The binder covers a surface of a Clostridiaceae 8-oxo-dGTP diphosphatase made up of the target's N-terminal helix and a group of strands leading into its C-terminal tail. It is a 76-residue minibinder with four helices. All structures and binding outcomes here are computed predictions, not measurements.

Target sequence: MDRLIETIRRSSIQKVAAICYIVKYGKTLMLDRVKEPFSGYLVAPGGKKENNEDILSCIKREMYEETGIDIKEPELKVVTTEIGPDNYNWILYIFICDKFTGEVKESNEGKLVWVDIDRLDEERLNKIDKDLLPYVFSNKKYLIYLSYDEQKNCTIESIEELNL

Starting binder: SKLMALYRKRLLSYMRRIVEDGEELSEAEQDEIFEMLDALANSDDQSDIQFAENIVAILNDVAPDDVSKFMDRALQ

Computed backbone of the complex, before any changes:
């Protein structure tokens, strides 16, 4: 019991984010970032969860703010837990969504572009984002544990299927 | 061990219900979840310990009231 109590206390410092792959006719909406540190990389739209906000409210807010799109009934595909040096401790919720309204707007963070899902692994995504694509665009749901070393290299430590 | 593998499978089933379906846990379900987590957290197998840590991390976000209720009972 004492080890479990300590584990619960340690996880209270975690931060939470969400991203969503909007899907339309085999394409997904990506942000081509113009600002550092990820200038020239494609990322899925999303952002950090705010205090007193649930994750569904978070992803709906972030998608509207970043893209102008109102998503409906996003589907959770992957939850990551992410641990690294200097108290790096994150949960990332990764959604897909094919029901939405609104028009894509211009973004100060970069250019929004529709990219073929079948060719995402050929685009300039961060390595971990590429490694996760097969789990995101599958017919299953996953809990995935990620660790980062001192050089910020990411390792997939475990993959657990939630559809047991 | 075979017991720990069973606990992992049951915990994943609970996590799907909470995270995907938004189900509220009964007190009996809370007790079972935290008993399984305690067993995994005290395992000799590091992978069991890590699994318990991952589940706790998610529960703190998706079910903070249930975690708080457990902590209140455990610390009395």
């Amino acid at each position: 019991m004492d080890r479990l109590i300590e584990t619960i206390r340690r996880s209270s410092i975690q931060k939470v984010a969400a991203i969503c792959y909007i899907v339309k006719y085999g394409k997904t909406l990506m942000l081509d970032r113009v600002k550092e540190p990820f200038s020239g990389y494609l990322v899925a739209p999303g952002g950090k969860k705010e205090n007193n906000e649930d994750i569904l409210s978070c992803i709906k807010r972030e998608m509207y703010e970043e893209t102008g799109i109102d998503i409906k009934e996003p589907e959770l595909k992957v939850v990551t837990t992410e641990i690294g040096p200097d108290n790096y401790n994150w949960i990332l919720y990764i959604f897909i969504c094919d029901k939405f309204t609104g028009e894509v707007k211009e973004s100060n963070e970069g250019k929004l572009v529709w990219v073929d899902i079948d060719r995402l692994d050929e685009e300039r995504l961060n390595k971990i984002d590429k490694d996760l694509l097969p789990y995101v665009f599958s017919n299953k749901k996953y809990l995935i544990y990620l660790s980062y070393d001192e050089q910020k290299n990411c390792t997939i430590e475990s993959i657990e299927e939630l559809n047991l | 061990s075979k017991l720990m593998a069973l606990y992992r499978k049951r915990l994943l089933s609970y996590m799907r219900r909470i995270v995907e379906d938004g189900e509220e846990l009964s007190e009996a379900e809370q007790d079972e979840i935290f008993e399984m987590l305690d067993a995994l957290a005290n395992s000799d197998d590091q992978s069991d310990i890590q699994f318990a840590e991952n589940i706790v991390a998610i529960l703190n976000d998706v079910a903070p009231d249930d975690v708080s209720k457990f902590m209140d009972r455990a610390l009395q």

Each trial mutates the parent, meaning the best design so far.

## Trial 1: positions 20 and 68

We begin with E20→I + S68→E. Binder E20, in helix 1, forms a salt bridge with target K141, while S68 has no stable partner. With these mutations, predicted association improves greatly, and the variant becomes the parent. I20 lies against target L76, K141 and L162, and E68 stays free. Filling that hydrophobic patch is the likely gain, though neither mutation is tested alone.

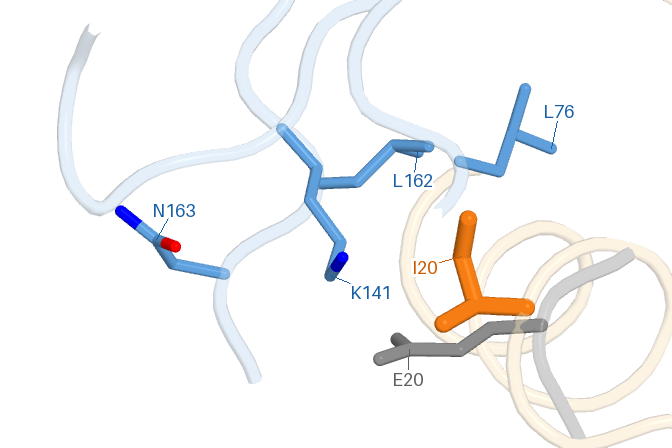
E20→I beside target L76, K141 and L162, with the old side chain gray, the new one orange and target residues blue. Dashes in these pictures mark polar contacts in a single prediction; a bond that most other predictions lack is treated as absent in the text.

## Trial 2: positions 15 and 54

M15→E + N54→V replaces a methionine that grazes target L143 and L162, and an asparagine that hydrogen-bonds to target T81 and rests on Y145. The binder is predicted to underperform the parent badly. No reliable bound arrangement emerges, so contacts cannot explain it. Charge beside leucines, or a β-branched residue in a helix, could be responsible.

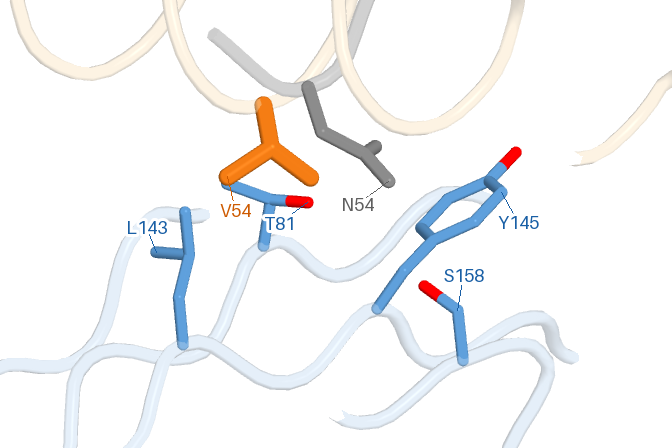
N54→V beside target T81, L143 and Y145.

## Trial 3: positions 9 and 38

Next is K9→D + D38→N. Binder K9 makes no lasting contact; D38, in helix 2, sits against target M1 and hydrogen-bonds to its backbone. The result is a looser predicted binder than the parent. D9 remains unengaged and N38 only brushes target L4, but either mutation could underlie that shift.

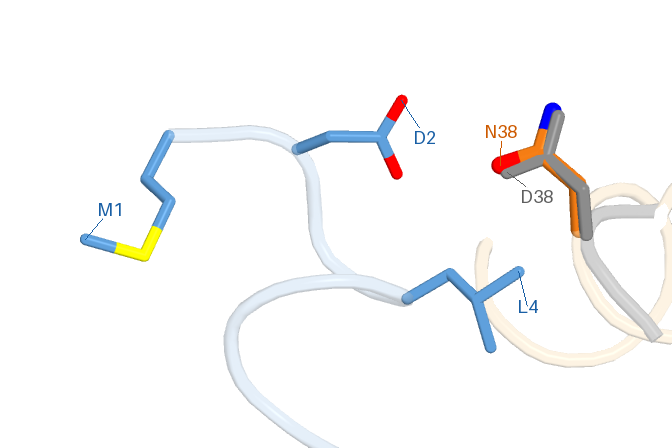
D38→N beside target M1, D2 and L4.

## Trial 4: positions 19 and 70

V19→Y + F70→Y introduces two tyrosines. Binder V19 just reaches target L76 and V79, and F70 covers target M1, L4 and I8. The variant is predicted to associate far less readily than the parent. It cannot be placed on the target with confidence, so crowding by either tyrosine is only a guess.

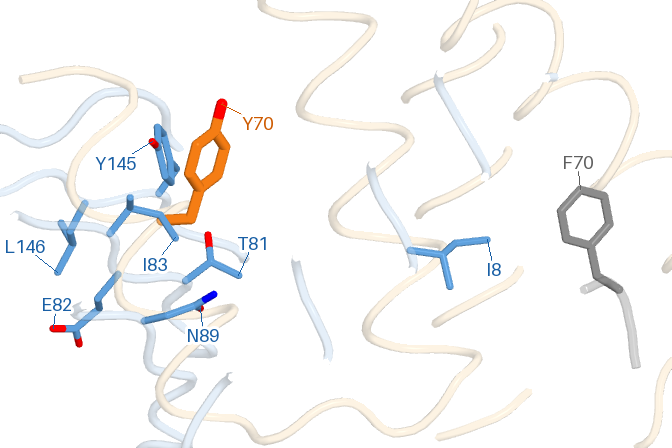
F70→Y, with the variant overlaid on the parent's pose and target residues including I8, T81 and Y145 drawn.

## Trial 5: positions 16 and 60

Now comes R16→Y + N60→Q. Binder R16 lies along target K141 and L162, hydrogen-bonding to the latter's backbone; N60 hydrogen-bonds to target S11 and the I8 backbone. The pair is a large improvement for predicted binding, and both are carried forward. Y16 spreads over target L162, N163 and L164, and binder R17 also reaches L164, while Q60 makes only glancing contacts. Better coverage of the tail seems the likelier cause, although the mutations are not separated.

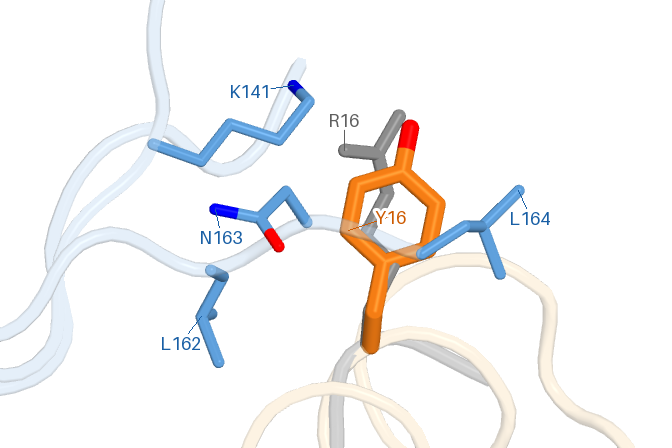
R16→Y beside target K141, L162, N163 and L164.

## Trial 6: position 38

D38→N returns alone, at the aspartate that engages target M1 and its backbone. With this mutation, predicted association seems to hold. N38 keeps both interactions, so the charge appears dispensable. That casts suspicion on K9→D in trial 3, though the parent has since changed.

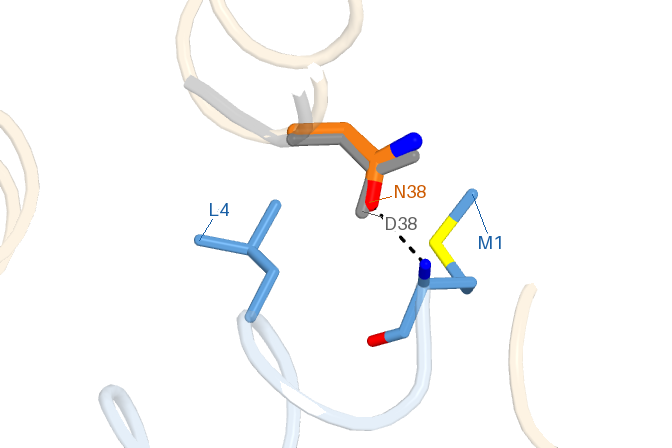
D38→N beside target M1 and L4.

## Trial 7: position 56

V56→L enlarges a helix 3 residue resting on target T7 and I8. The binder is expected to track the parent closely, and the mutation is not kept. L56 additionally reaches target L4, but binder V62 and A74 lose contacts, perhaps cancelling the gain.

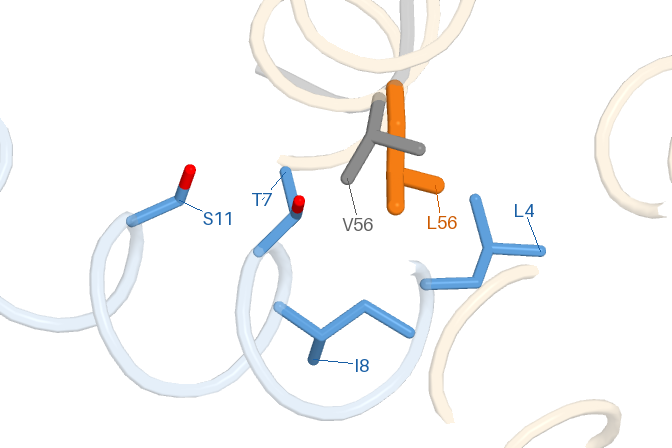
V56→L beside target L4, T7 and I8.

## Trial 8: positions 50 and 61

Q50→M + D61→S changes two polar residues in helix 3. Q50 leans on and hydrogen-bonds to target Y145; D61 touches target V16, hydrogen-bonds to Y93 and forms a salt bridge with K49. The resulting binder is modelled as far looser than the parent. M50 contacts target Y145 and E157, while S61 retains only the hydrogen bond. Losing the salt bridge and its surrounding packing is a plausible cause.

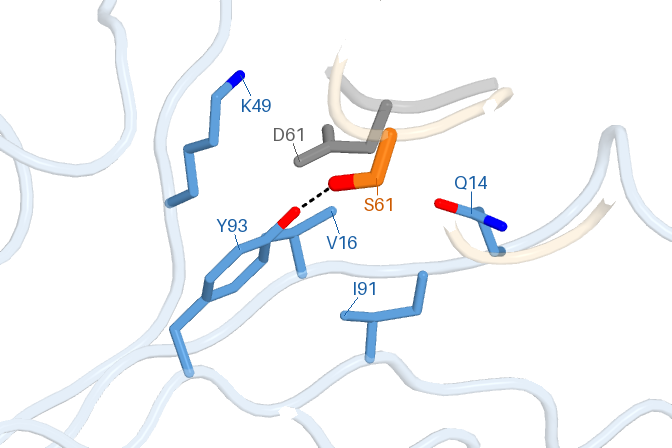
D61→S beside target V16, K49 and Y93.

## Trial 9: positions 41 and 57

A41→L + A57→M enlarges two alanines whose backbones hydrogen-bond to target R3 and Q14, respectively; A41 also touches target L4. The variant is predicted to associate about as readily as the parent, which stays. Both bonds survive, L41 covers target R3, L4 and T7, and M57 reaches target T81 and I83. Packing lost by binder L37, E53 and D61 may offset this.

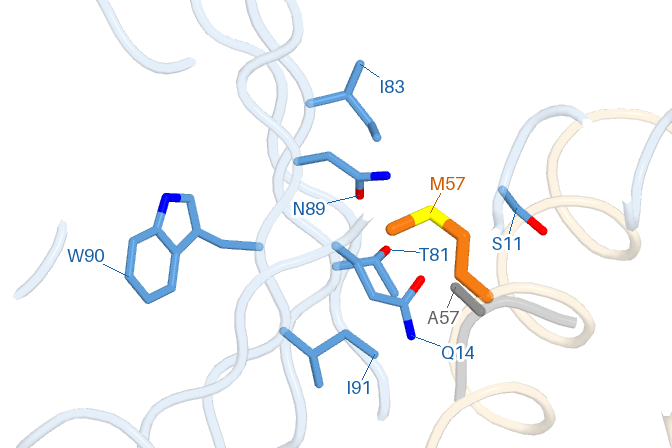
A57→M beside target Q14, T81 and I83.

## Trial 10: positions 16 and 75

Y16→D + L75→F changes the tyrosine lying over target L162 to L164 and a helix 4 leucine against target I5. The pair is a major setback for predicted binding. D16 touches only target N163, and binder S13 and R17 let go of L164, whereas F75 keeps I5 and adds target R9. I suspect the carboxylate, a poor partner for the tail's leucines.

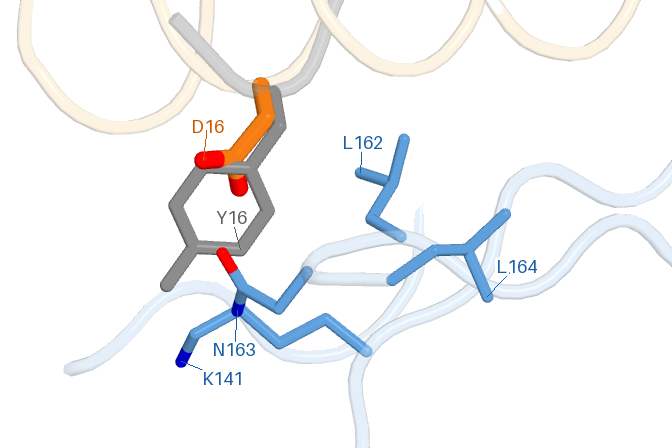
Y16→D beside target L162, N163 and L164.

## Trial 11: positions 50 and 70

Q50→M + F70→T replaces the glutamine bonded to target Y145 and the ring covering target M1, L4 and I8. With both, predicted association holds, and the parent is unchanged. M50 again meets target Y145 and E157. T70 makes no stable contact, but binder F34 picks up target M1 and L4, perhaps compensating. Tolerance of Q50→M here points toward D61→S as the problem in trial 8.

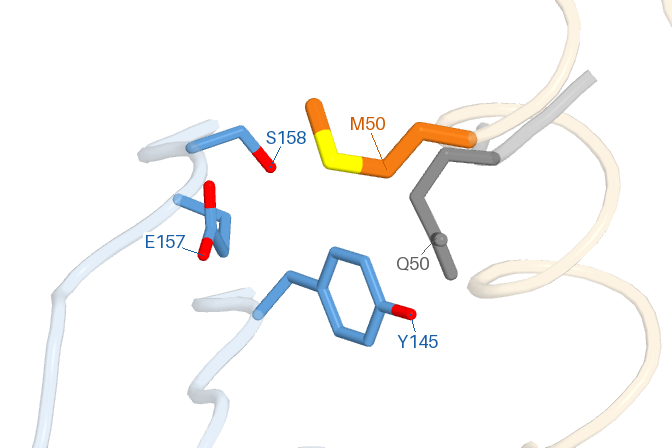
Q50→M beside target Y145 and E157.

## Trial 12: position 51

F51→H swaps the helix 3 ring that rests against target E160. This binder is predicted to fall far short of the parent. H51 still touches E160, yet binder Y16 and R17 lose target L164, and Q50 loses its hydrogen bond to target Y145. The local contact does not explain this; phenylalanine may help hold the binder's helices in position.

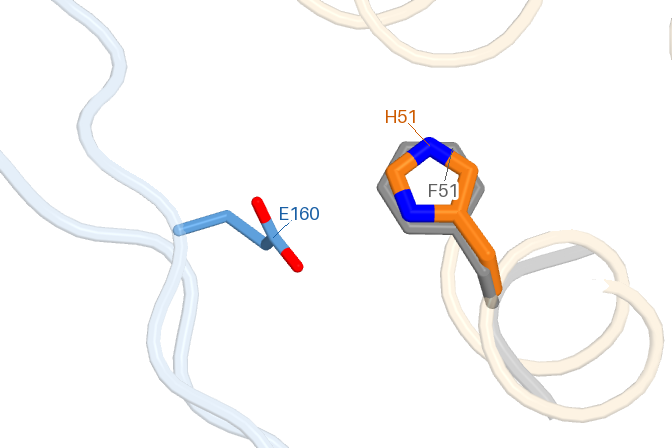
F51→H beside target E160.

## Trial 13: position 54

N54→M replaces the asparagine that hydrogen-bonds to target T81 and lies against Y145. The result is a tighter predicted binder and the new parent. M54 stretches across target L143, Y145 and E160, and binder E53 takes over from Q50 in hydrogen-bonding to Y145. A flexible, nonpolar chain probably fits this face of the strands well enough to outweigh the lost T81 bond.

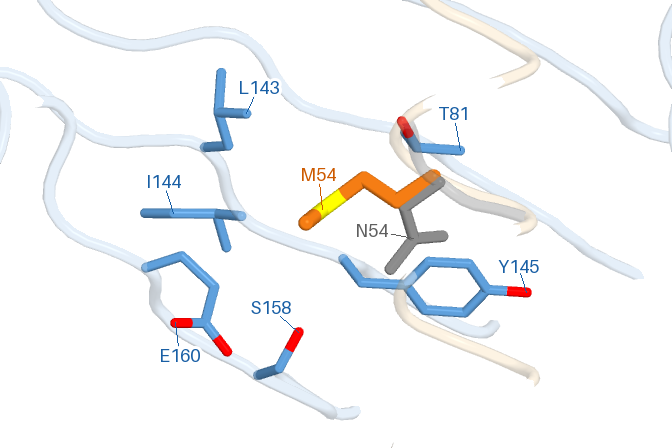
N54→M beside target T81, L143, Y145 and E160.

## Trial 14: positions 60 and 75

Next is Q60→F + L75→R. In this parent, Q60 hydrogen-bonds to target S11 and the I8 backbone and touches Q14; L75 meets target I5. The variant is predicted to associate much less readily. F60 lies on target I8, S11 and S12 without those bonds, and R75 loses hold of the target. Either loss could be costly.

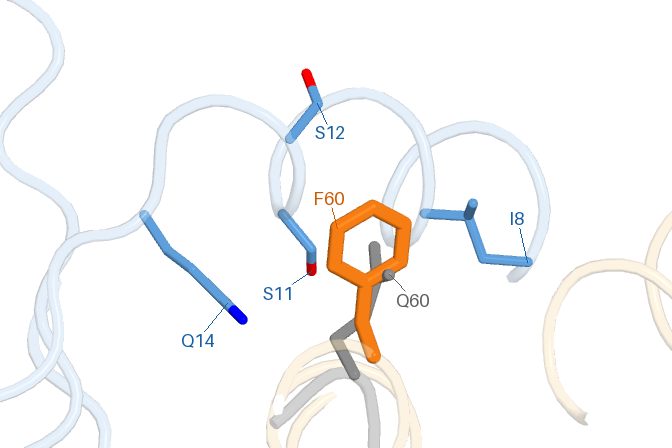
Q60→F beside target I8, S11, S12 and Q14.

## Trial 15: positions 43 and 54

S43→H + M54→Y changes a loop serine grazing target R3 and the methionine spanning target L143, Y145 and E160. Together they are a large setback for predicted binding. H43 still only grazes R3, while Y54 contacts target T81 and Y145, giving up L143 and E160. The rigid ring probably cannot follow methionine's path, though histidine may contribute.

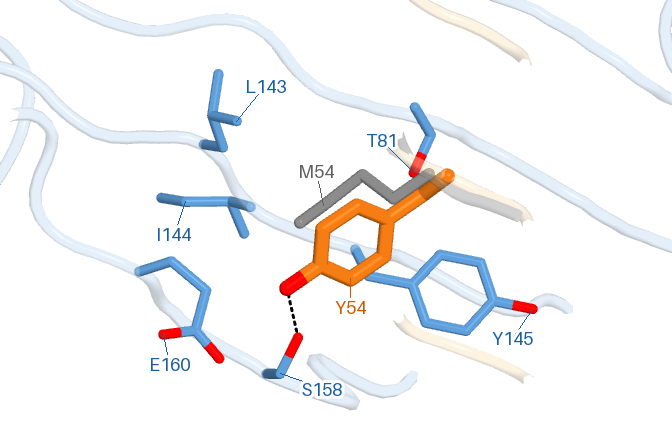
M54→Y beside target T81, L143, Y145 and E160.

## Trial 16: position 16

Y16→V shrinks the binder residue covering target L162, N163 and L164. With valine, predicted association seems to hold, and the parent stays. The smaller side chain still contacts both leucines, and binder I20 now reaches L164 too. Nonpolar contact with the tail apparently matters more than an aromatic ring.

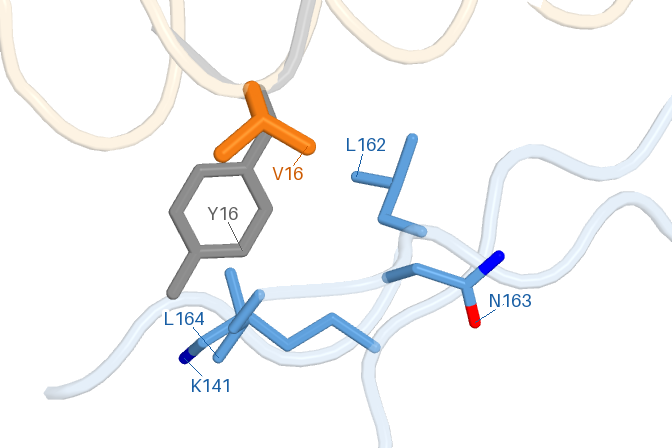
Y16→V beside target L162, N163 and L164.

## What the target wants

The best design comes from trial 13 and carries R16→Y + E20→I + N54→M + N60→Q + S68→E. It is predicted to bind far better than the start, with a confidently modelled interface.

Final binder: SKLMALYRKRLLSYMYRIVIDGEELSEAEQDEIFEMLDALANSDDQSDIQFAEMIVAILQDVAPDDVEKFMDRALQ

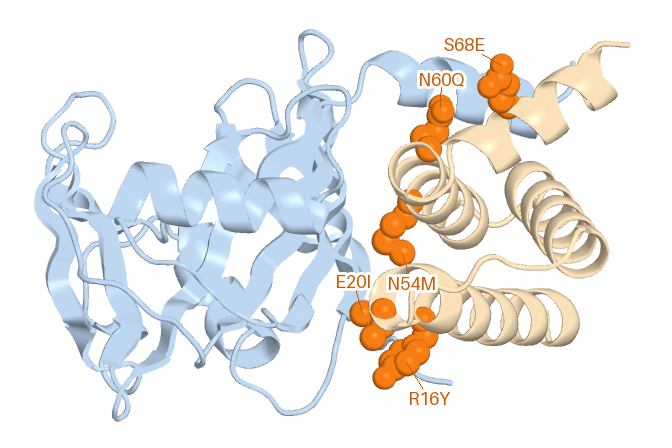
The final complex, with the target pale blue, the binder pale orange and side chains that differ from the start as orange spheres.

The predictions favor hydrophobic coverage of the target's strands and tail: isoleucine at binder position 20 against target L76 and L162, tyrosine or valine at 16 against the tail's leucines, and methionine at 54 across target L143 and Y145. They strongly prefer phenylalanine to histidine at 51. With less certainty, since the evidence comes from paired mutations, they favor aspartate at 61, facing target K49 and Y93, and a hydrogen-bonding amide at 60.

The target's N-terminal helix is covered by nonpolar binder residues including V56, F70, M71 and L75. This side looks more forgiving: extra bulk at 41 or 56 brings no predicted gain, and a variant with threonine at 70 holds up. The predictions argue against an acid at 16, aromatic rings at 54 or 60, and arginine at 75, although each was tried with a second mutation, and against both M15→E + N54→V and V19→Y + F70→Y.